Nanobody design against Radiobacillus acylphosphatase

The target is acylphosphatase from Radiobacillus: MISQHIVVHGKVQGVGFRATAQLKAKSYGLNGWVKNTNDGNVEMVVEGPEEDVEAFKSVIMEGLNPFAKVSKLEVIDQLEVSRFDDFQIKY

The starting nanobody, numbered sequentially along its chain: QVQLVESGGGLVQAGGSLRLSCAASGYTSSIDMVGWFRQAPGKEREGVAAMFNFADLELYADSVKGRFTISRDKGKNTVYLQMDSLKPEDTATYYCAAEGLPKRTPPFYQWGQGTQVTVSS

This is the structural model for those sequences.
């Protein structure tokens, strides 16, 4: 189990990215949250088995939907596992 | 695997309408998202509209909002794109695509062969 705080750069706001991220994370059995940042990016905390977290990050880099274009995914911190029980969109 | 067949393209005058259909067959229960893309000559393929199988979320490119509507027939595994108030800049080959989530692998895109939409001025 790992918990990572990541920032996703690119055309990722206003394109359904957070909703798609929630759907995909739940499909992978991952927990945490996703939120828009004030500087036009998306940040999230993703918690789950390491192999599933890494697979989810790869899906993000390929784009979660046809309207999002990811230029960079940045792991900004490795967190202590908080044992989230859902994956929520934060505003 | 999923098979996708587009239909409904054609030649239309500016201001006119077309309705594209995307019929899906095969293992359609694995599809998370179905969408429409378009590509004009010399341009990159771009997303036009998308809908998700398990959520009330429909997405549109800014250039088509208010003019195009994505919908589906729950009983027939068919997704539609209603295109109204067509403009010459909507001229492109339109593709239907579906995406599922094979765990631990990149998502797959199943693509149709495309249908040409030409909007004359």

All structures and effects on binding described here come from computation, and none has been measured.

The mutant D32W/F52S/G100T leaves predicted binding unchanged. In CDR1, Trp32 rests against target Leu23 and Lys24, where Asp32 only grazed the lysine. In CDR2, Ser52 gives up most of Phe52's packing on target Thr20 and Leu23, while Thr100 in CDR3 finds no lasting partner. Gains and losses may cancel, and the starting design stays.

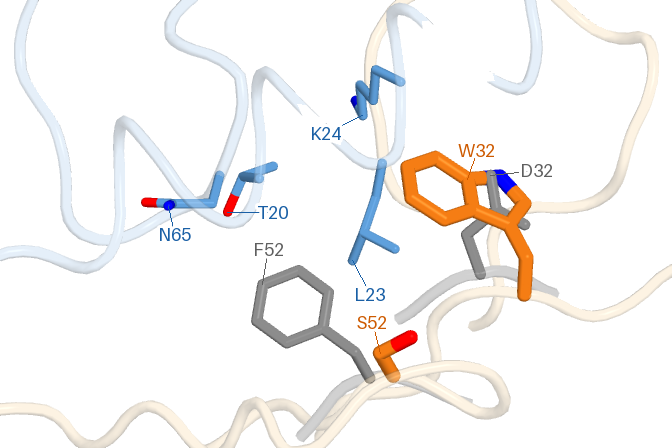
D32W and F52S near target Thr20, Leu23, Lys24 and Asn65, with old side chains in gray, new ones in orange and target residues in blue. Each close-up shows one of several predicted models, with close polar atoms joined by dashes; some don't hold up in repeat predictions, and the text doesn't count them.

P106A, in CDR3, makes no appreciable difference to predicted binding. Alanine loses the proline's contact with target Glu62, while binder Leu57 picks up target Ala19. The proline ring seems dispensable in this setting, and the starting design is retained.

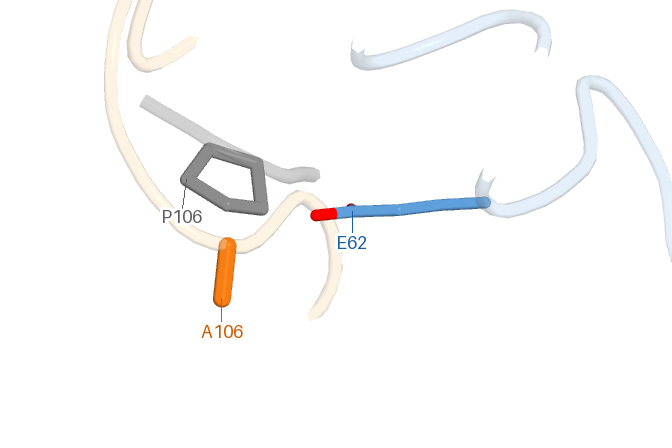
P106A beside target Glu62.

With L101Q/P107I, predicted binding is again unchanged. The polar Gln101 barely reaches target Lys24, against which leucine packed, but Ile107 extends the proline's hydrophobic contact with target Val59 to Leu64. One CDR3 substitution may offset the other; neither is kept.

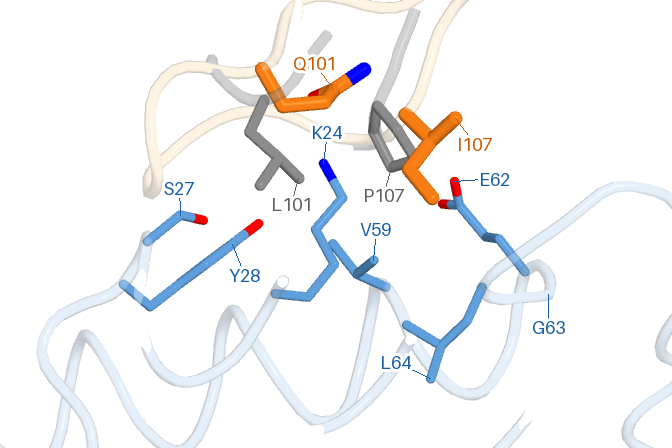
P107I and L101Q with target Lys24, Val59 and Leu64.

P107Y has essentially no effect on predicted binding. The tyrosine lies against target Glu62 instead of Val59, so the larger ring apparently just exchanges one contact for another. It is not adopted.

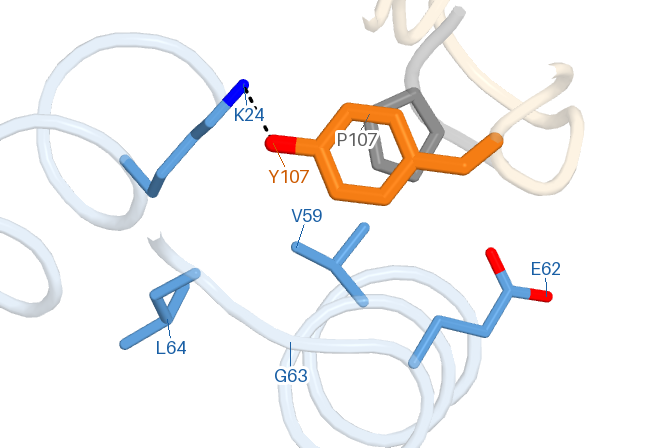
P107Y near target Val59 and Glu62.

For R104F, predicted binding stays level. Arg104 in CDR3 forms salt bridges with target Glu51 and Asp52, whereas phenylalanine packs against target Tyr28, Asp52, Ala55, Phe56 and Val59. Binder Leu101 and Pro107 lose their packing on target Lys24 and Val59. Burying an aromatic ring seems to compensate for these losses and the missing charge, but no more, and arginine stays.

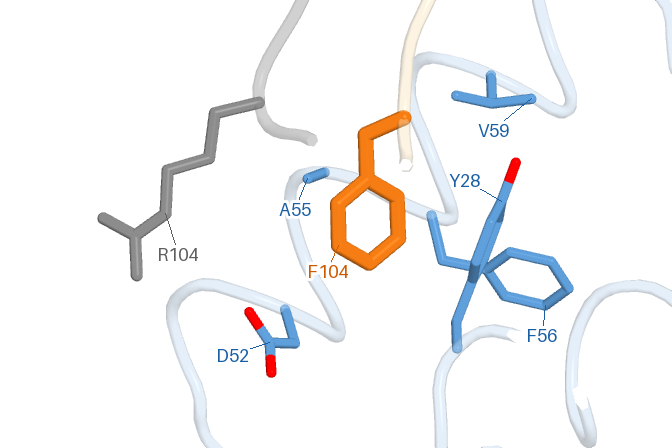
R104F with target Tyr28, Asp52, Ala55, Phe56 and Val59, the old binder overlaid on the new pose.

F52Y improves predicted binding. Tyrosine keeps the ring's packing on target Thr20 and Leu23 and also reaches Asn65. Binder Leu57 gains target Ala19, although binder Met33 and Ala50 lose contact with target Pro66. A hydroxyl plausibly suits the polar edge of this site while the ring covers its nonpolar part. This mutant becomes the best design so far.

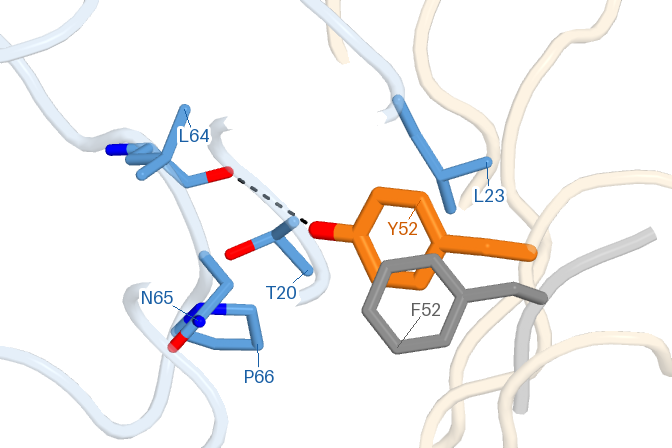
F52Y among target Thr20, Leu23, Asn65 and Pro66.

Adding E58A improves predicted binding further, and the substitution is carried forward. Neither glutamate nor alanine at this CDR2 position touches the target consistently, so the contacts do not explain the gain.

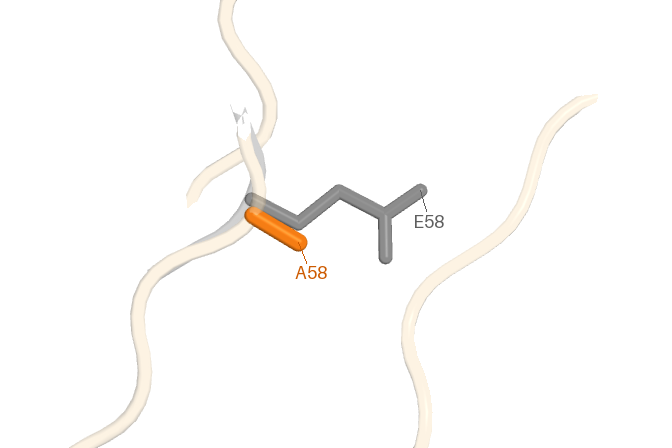
E58A, with no target residue close enough to be drawn.

L59F/P106K/Y109I greatly reduces predicted binding and is dropped. No reliable bound structure emerges. Beforehand, Leu59 in CDR2 fitted against target Gly16, Asn65 and Phe67, Pro106 lay on target Glu62, and Tyr109 in CDR3 skimmed target Pro66. A phenyl ring might crowd the leucine's site, but the substitutions cannot be judged separately.

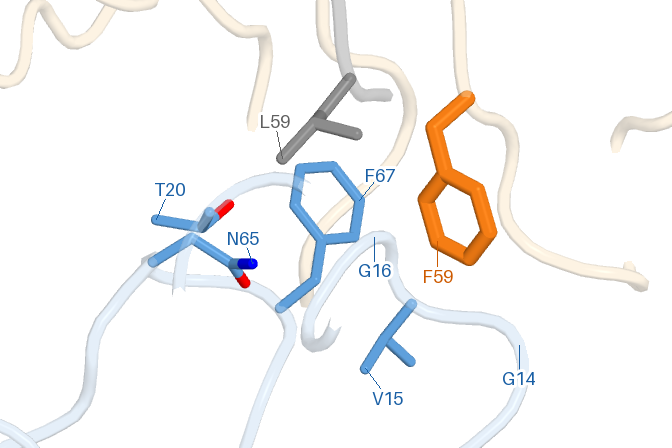
L59F near target Gly16, Asn65 and Phe67.

Y52R also sharply reduces predicted binding, leaving the placement of the nanobody uncertain. Tyrosine offered target Thr20 and Leu23 a flat ring, and a long, charged side chain may be poorly accommodated there, particularly near the positive target Lys24. Tyr52 stays.

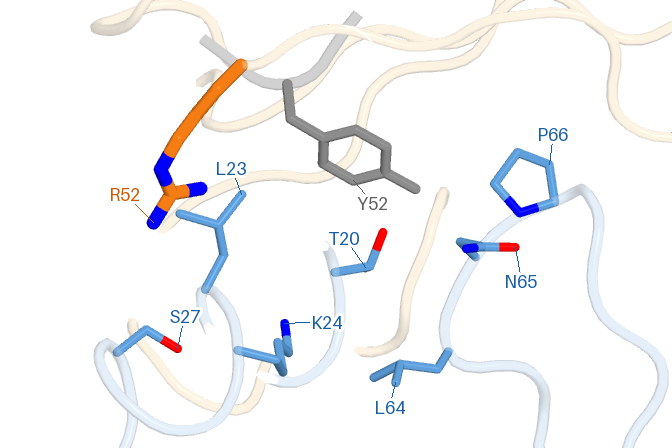
Y52R with target Thr20, Leu23 and Lys24.

The reversion Y52F reduces predicted binding by a large margin. Phenylalanine still packs on target Thr20 and Leu23, but binder Ala50 loses target Phe67 and binder Leu57 loses target Ala19. The hydroxyl may help seat CDR2 as a whole, though these modest changes hardly account for the size of the drop. Tyrosine is again retained.

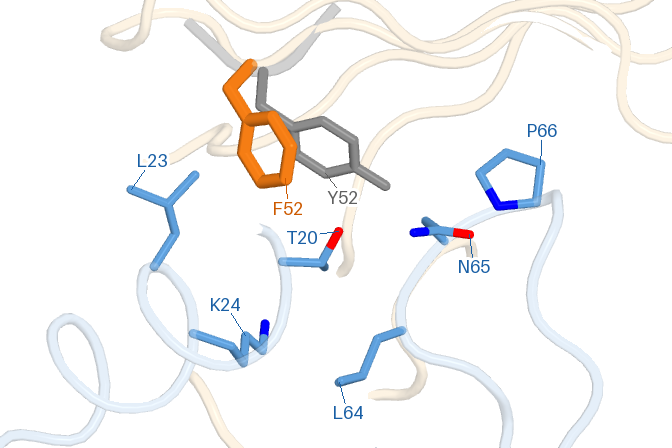
Y52F with target Thr20, Leu23 and Asn65.

Predicted binding is reduced with D32R/L57I/R104G. Arg32 hydrogen-bonds to target Ser27, Ile57 touches target Leu23 where leucine touched Ala19, and Gly104 gives up the salt bridges to target Glu51 and Asp52. The nanobody shifts, and its Leu59 leaves target Gly16 and Asn65. Unlike phenylalanine, glycine offers no packing in place of arginine's charge, which may contribute, but no substitution is isolated and none is kept.

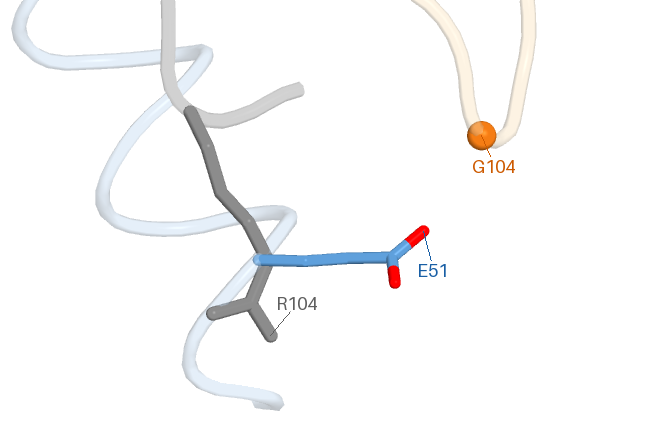
R104G near target Glu51, the old binder overlaid on the new pose.

L59H on its own greatly reduces predicted binding, and no dependable model of the complex is obtained. Leucine nestles among target Gly16, Asn65 and Phe67, where histidine would bring a flat, polar ring. Together with the mutant containing Phe59, this suggests a site that prefers an aliphatic side chain to a ring. Leu59 is retained.

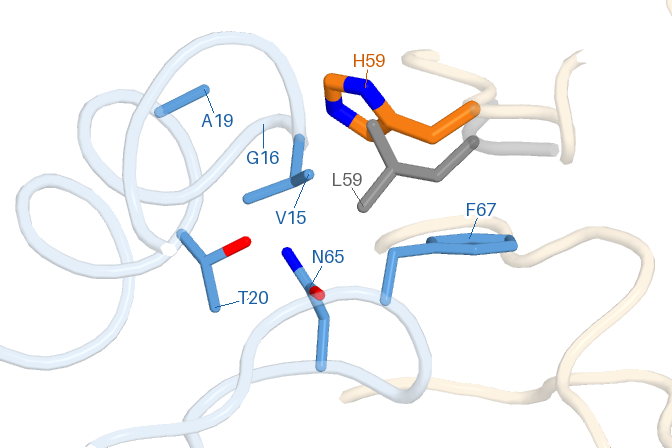
L59H near target Gly16, Asn65 and Phe67.

D32E/E99R/P107S improves predicted binding and becomes the best design so far. Glu32, a carbon longer than aspartate, forms a salt bridge with target Lys24, taking over from Glu99 in CDR3. Arg99 instead pairs with target Glu62 and hydrogen-bonds to the backbone of target Gly63 and Leu64. Ser107 trades packing on target Val59 for a hydrogen bond to Glu62, and binder Tyr52 gains one to the target's Leu64 backbone. The gain probably reflects this wider polar network, in which both target charges have a partner.

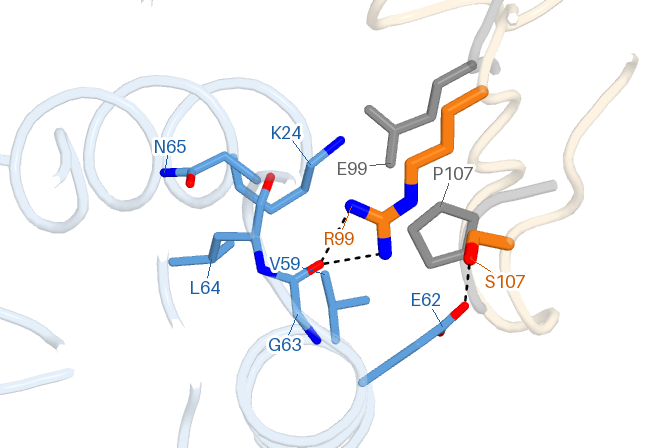
E99R and P107S with target Lys24, Val59, Glu62, Gly63 and Leu64.

With A55I/P106S, predicted binding is reduced. Ile55 in CDR2 touches target Leu23, as alanine already did, and Ser106 makes new hydrogen bonds to target Glu62 and the Gly63 backbone. However, binder Leu57 loses target Leu23, and binder Leu101 loses target Lys24 and Val59. The added polar contacts apparently do not make up for the lost packing, and the mutant is set aside.

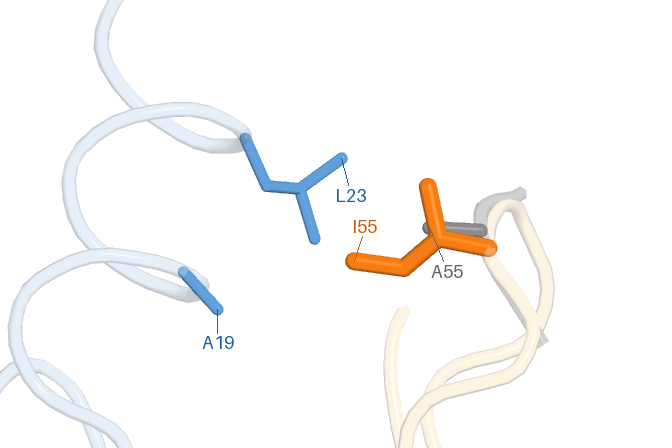
A55I near target Ala19 and Leu23.

L101I/T105S improves predicted binding, and both CDR3 substitutions are carried forward. Ile101 packs on target Lys24 and Val59 just as leucine did, and neither threonine nor serine at 105 has a steady partner. The contacts do not reveal which substitution helps, or why.

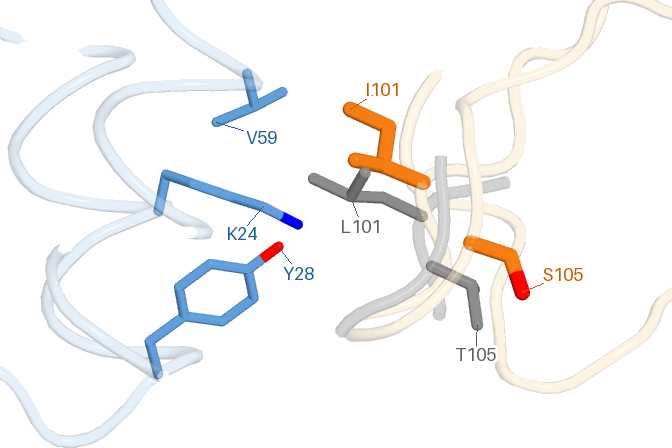
L101I and T105S with target Lys24, Tyr28 and Val59.

Restoring proline with S107P reduces predicted binding. Ser107 hydrogen-bonds to target Glu62 through both its side chain and its backbone, whereas proline merely rests against it. Proline has neither a hydroxyl nor a backbone NH to donate, which probably explains the loss. Serine stays.

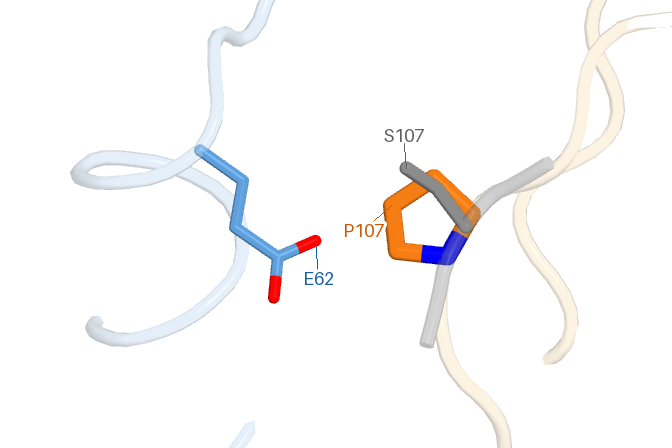
S107P beside target Glu62.

V34T/A55I/P106S causes a large reduction in predicted binding and is discarded. Position 34 in CDR1 has no regular target contact with either side chain. Ile55 gains packing on target Ala19 and Leu23, and Ser106 hydrogen-bonds to target Glu62, which proline only brushed. Meanwhile binder Leu57, Ile101 and Lys103 lose their packing on target Leu23, Val59 and Asp52, respectively. Again, the new contacts seem to come at the expense of established ones.

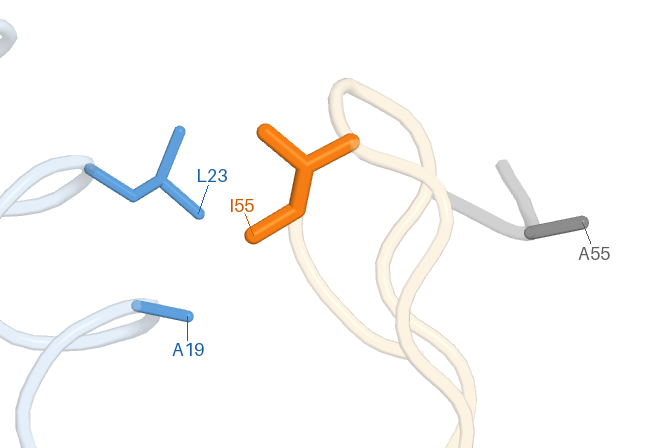
A55I with target Ala19 and Leu23, the old binder overlaid on the new pose.

P106S alone also reduces predicted binding sharply and is not kept. Serine only grazes target Val59 and Glu62, and although binder Arg99 gains a hydrogen bond to the target's Leu64 backbone, Ile101 and Lys103 again lose their packing on target Val59 and Asp52. Proline may hold CDR3 in a useful shape. Alanine was tolerated here in the starting design, so the ring perhaps matters more once its neighbour at 107 is no longer a proline.

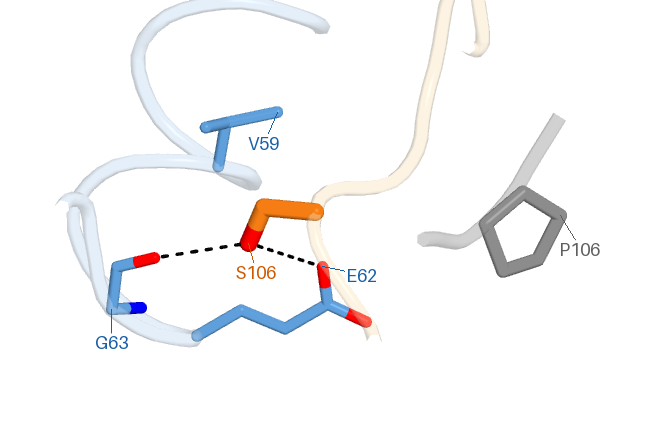
P106S near target Val59, Glu62 and Gly63, the old binder overlaid on the new pose.

The best design overall carries D32E/F52Y/E58A/E99R/L101I/T105S/P107S, with a confidently modelled interface and predicted binding much improved over the start: QVQLVESGGGLVQAGGSLRLSCAASGYTSSIEMVGWFRQAPGKEREGVAAMYNFADLALYADSVKGRFTISRDKGKNTVYLQMDSLKPEDTATYYCAARGIPKRSPSFYQWGQGTQVTVSS

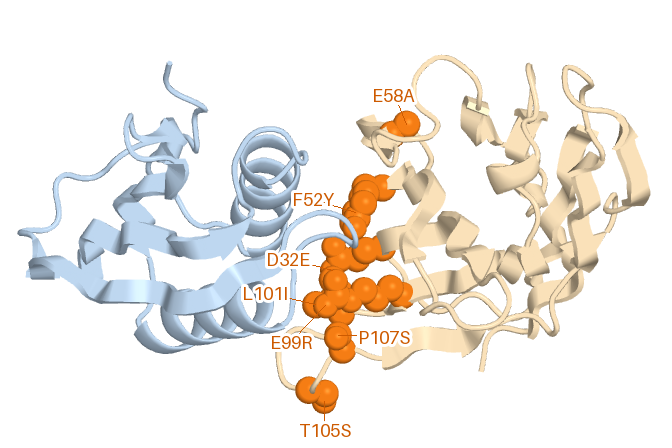
The final complex, with the target in pale blue, the binder in pale orange and side chains that differ from the start as orange spheres.

For this target, the predictions favor a largely nonpolar CDR2 surface alongside well-matched polar groups in CDR1 and CDR3. Binder position 52 is best served by tyrosine, which packs on target Thr20 and Asn65 and hydrogen-bonds to the Leu64 backbone. Leucine suits 59, against target Gly16, Asn65 and Phe67. Binder Leu57 covers target Ala19, Thr20 and Leu23, while binder Phe37, Ala50 and Ala61 meet target Pro66 and Phe67. Alanine is preferred to glutamate at 58, for reasons the contacts leave open.

On the polar side, the predictions favor serine at 107 to hydrogen-bond with target Glu62, supported by a proline at 106. The preferred combination also has Glu32 facing target Lys24, Arg99 reaching the target's Gly63 backbone and the aliphatic Ile101 on target Lys24 and Val59, though none of these was introduced alone. Binder Lys103 and Arg104 supply positive charge to the target's acidic Glu51 and Asp52, and phenylalanine at 104 did about as well in the starting design. The predictions argue against arginine at 52 or removing the tyrosine's hydroxyl, histidine and possibly other rings at 59, serine at 106, and a return to proline at 107.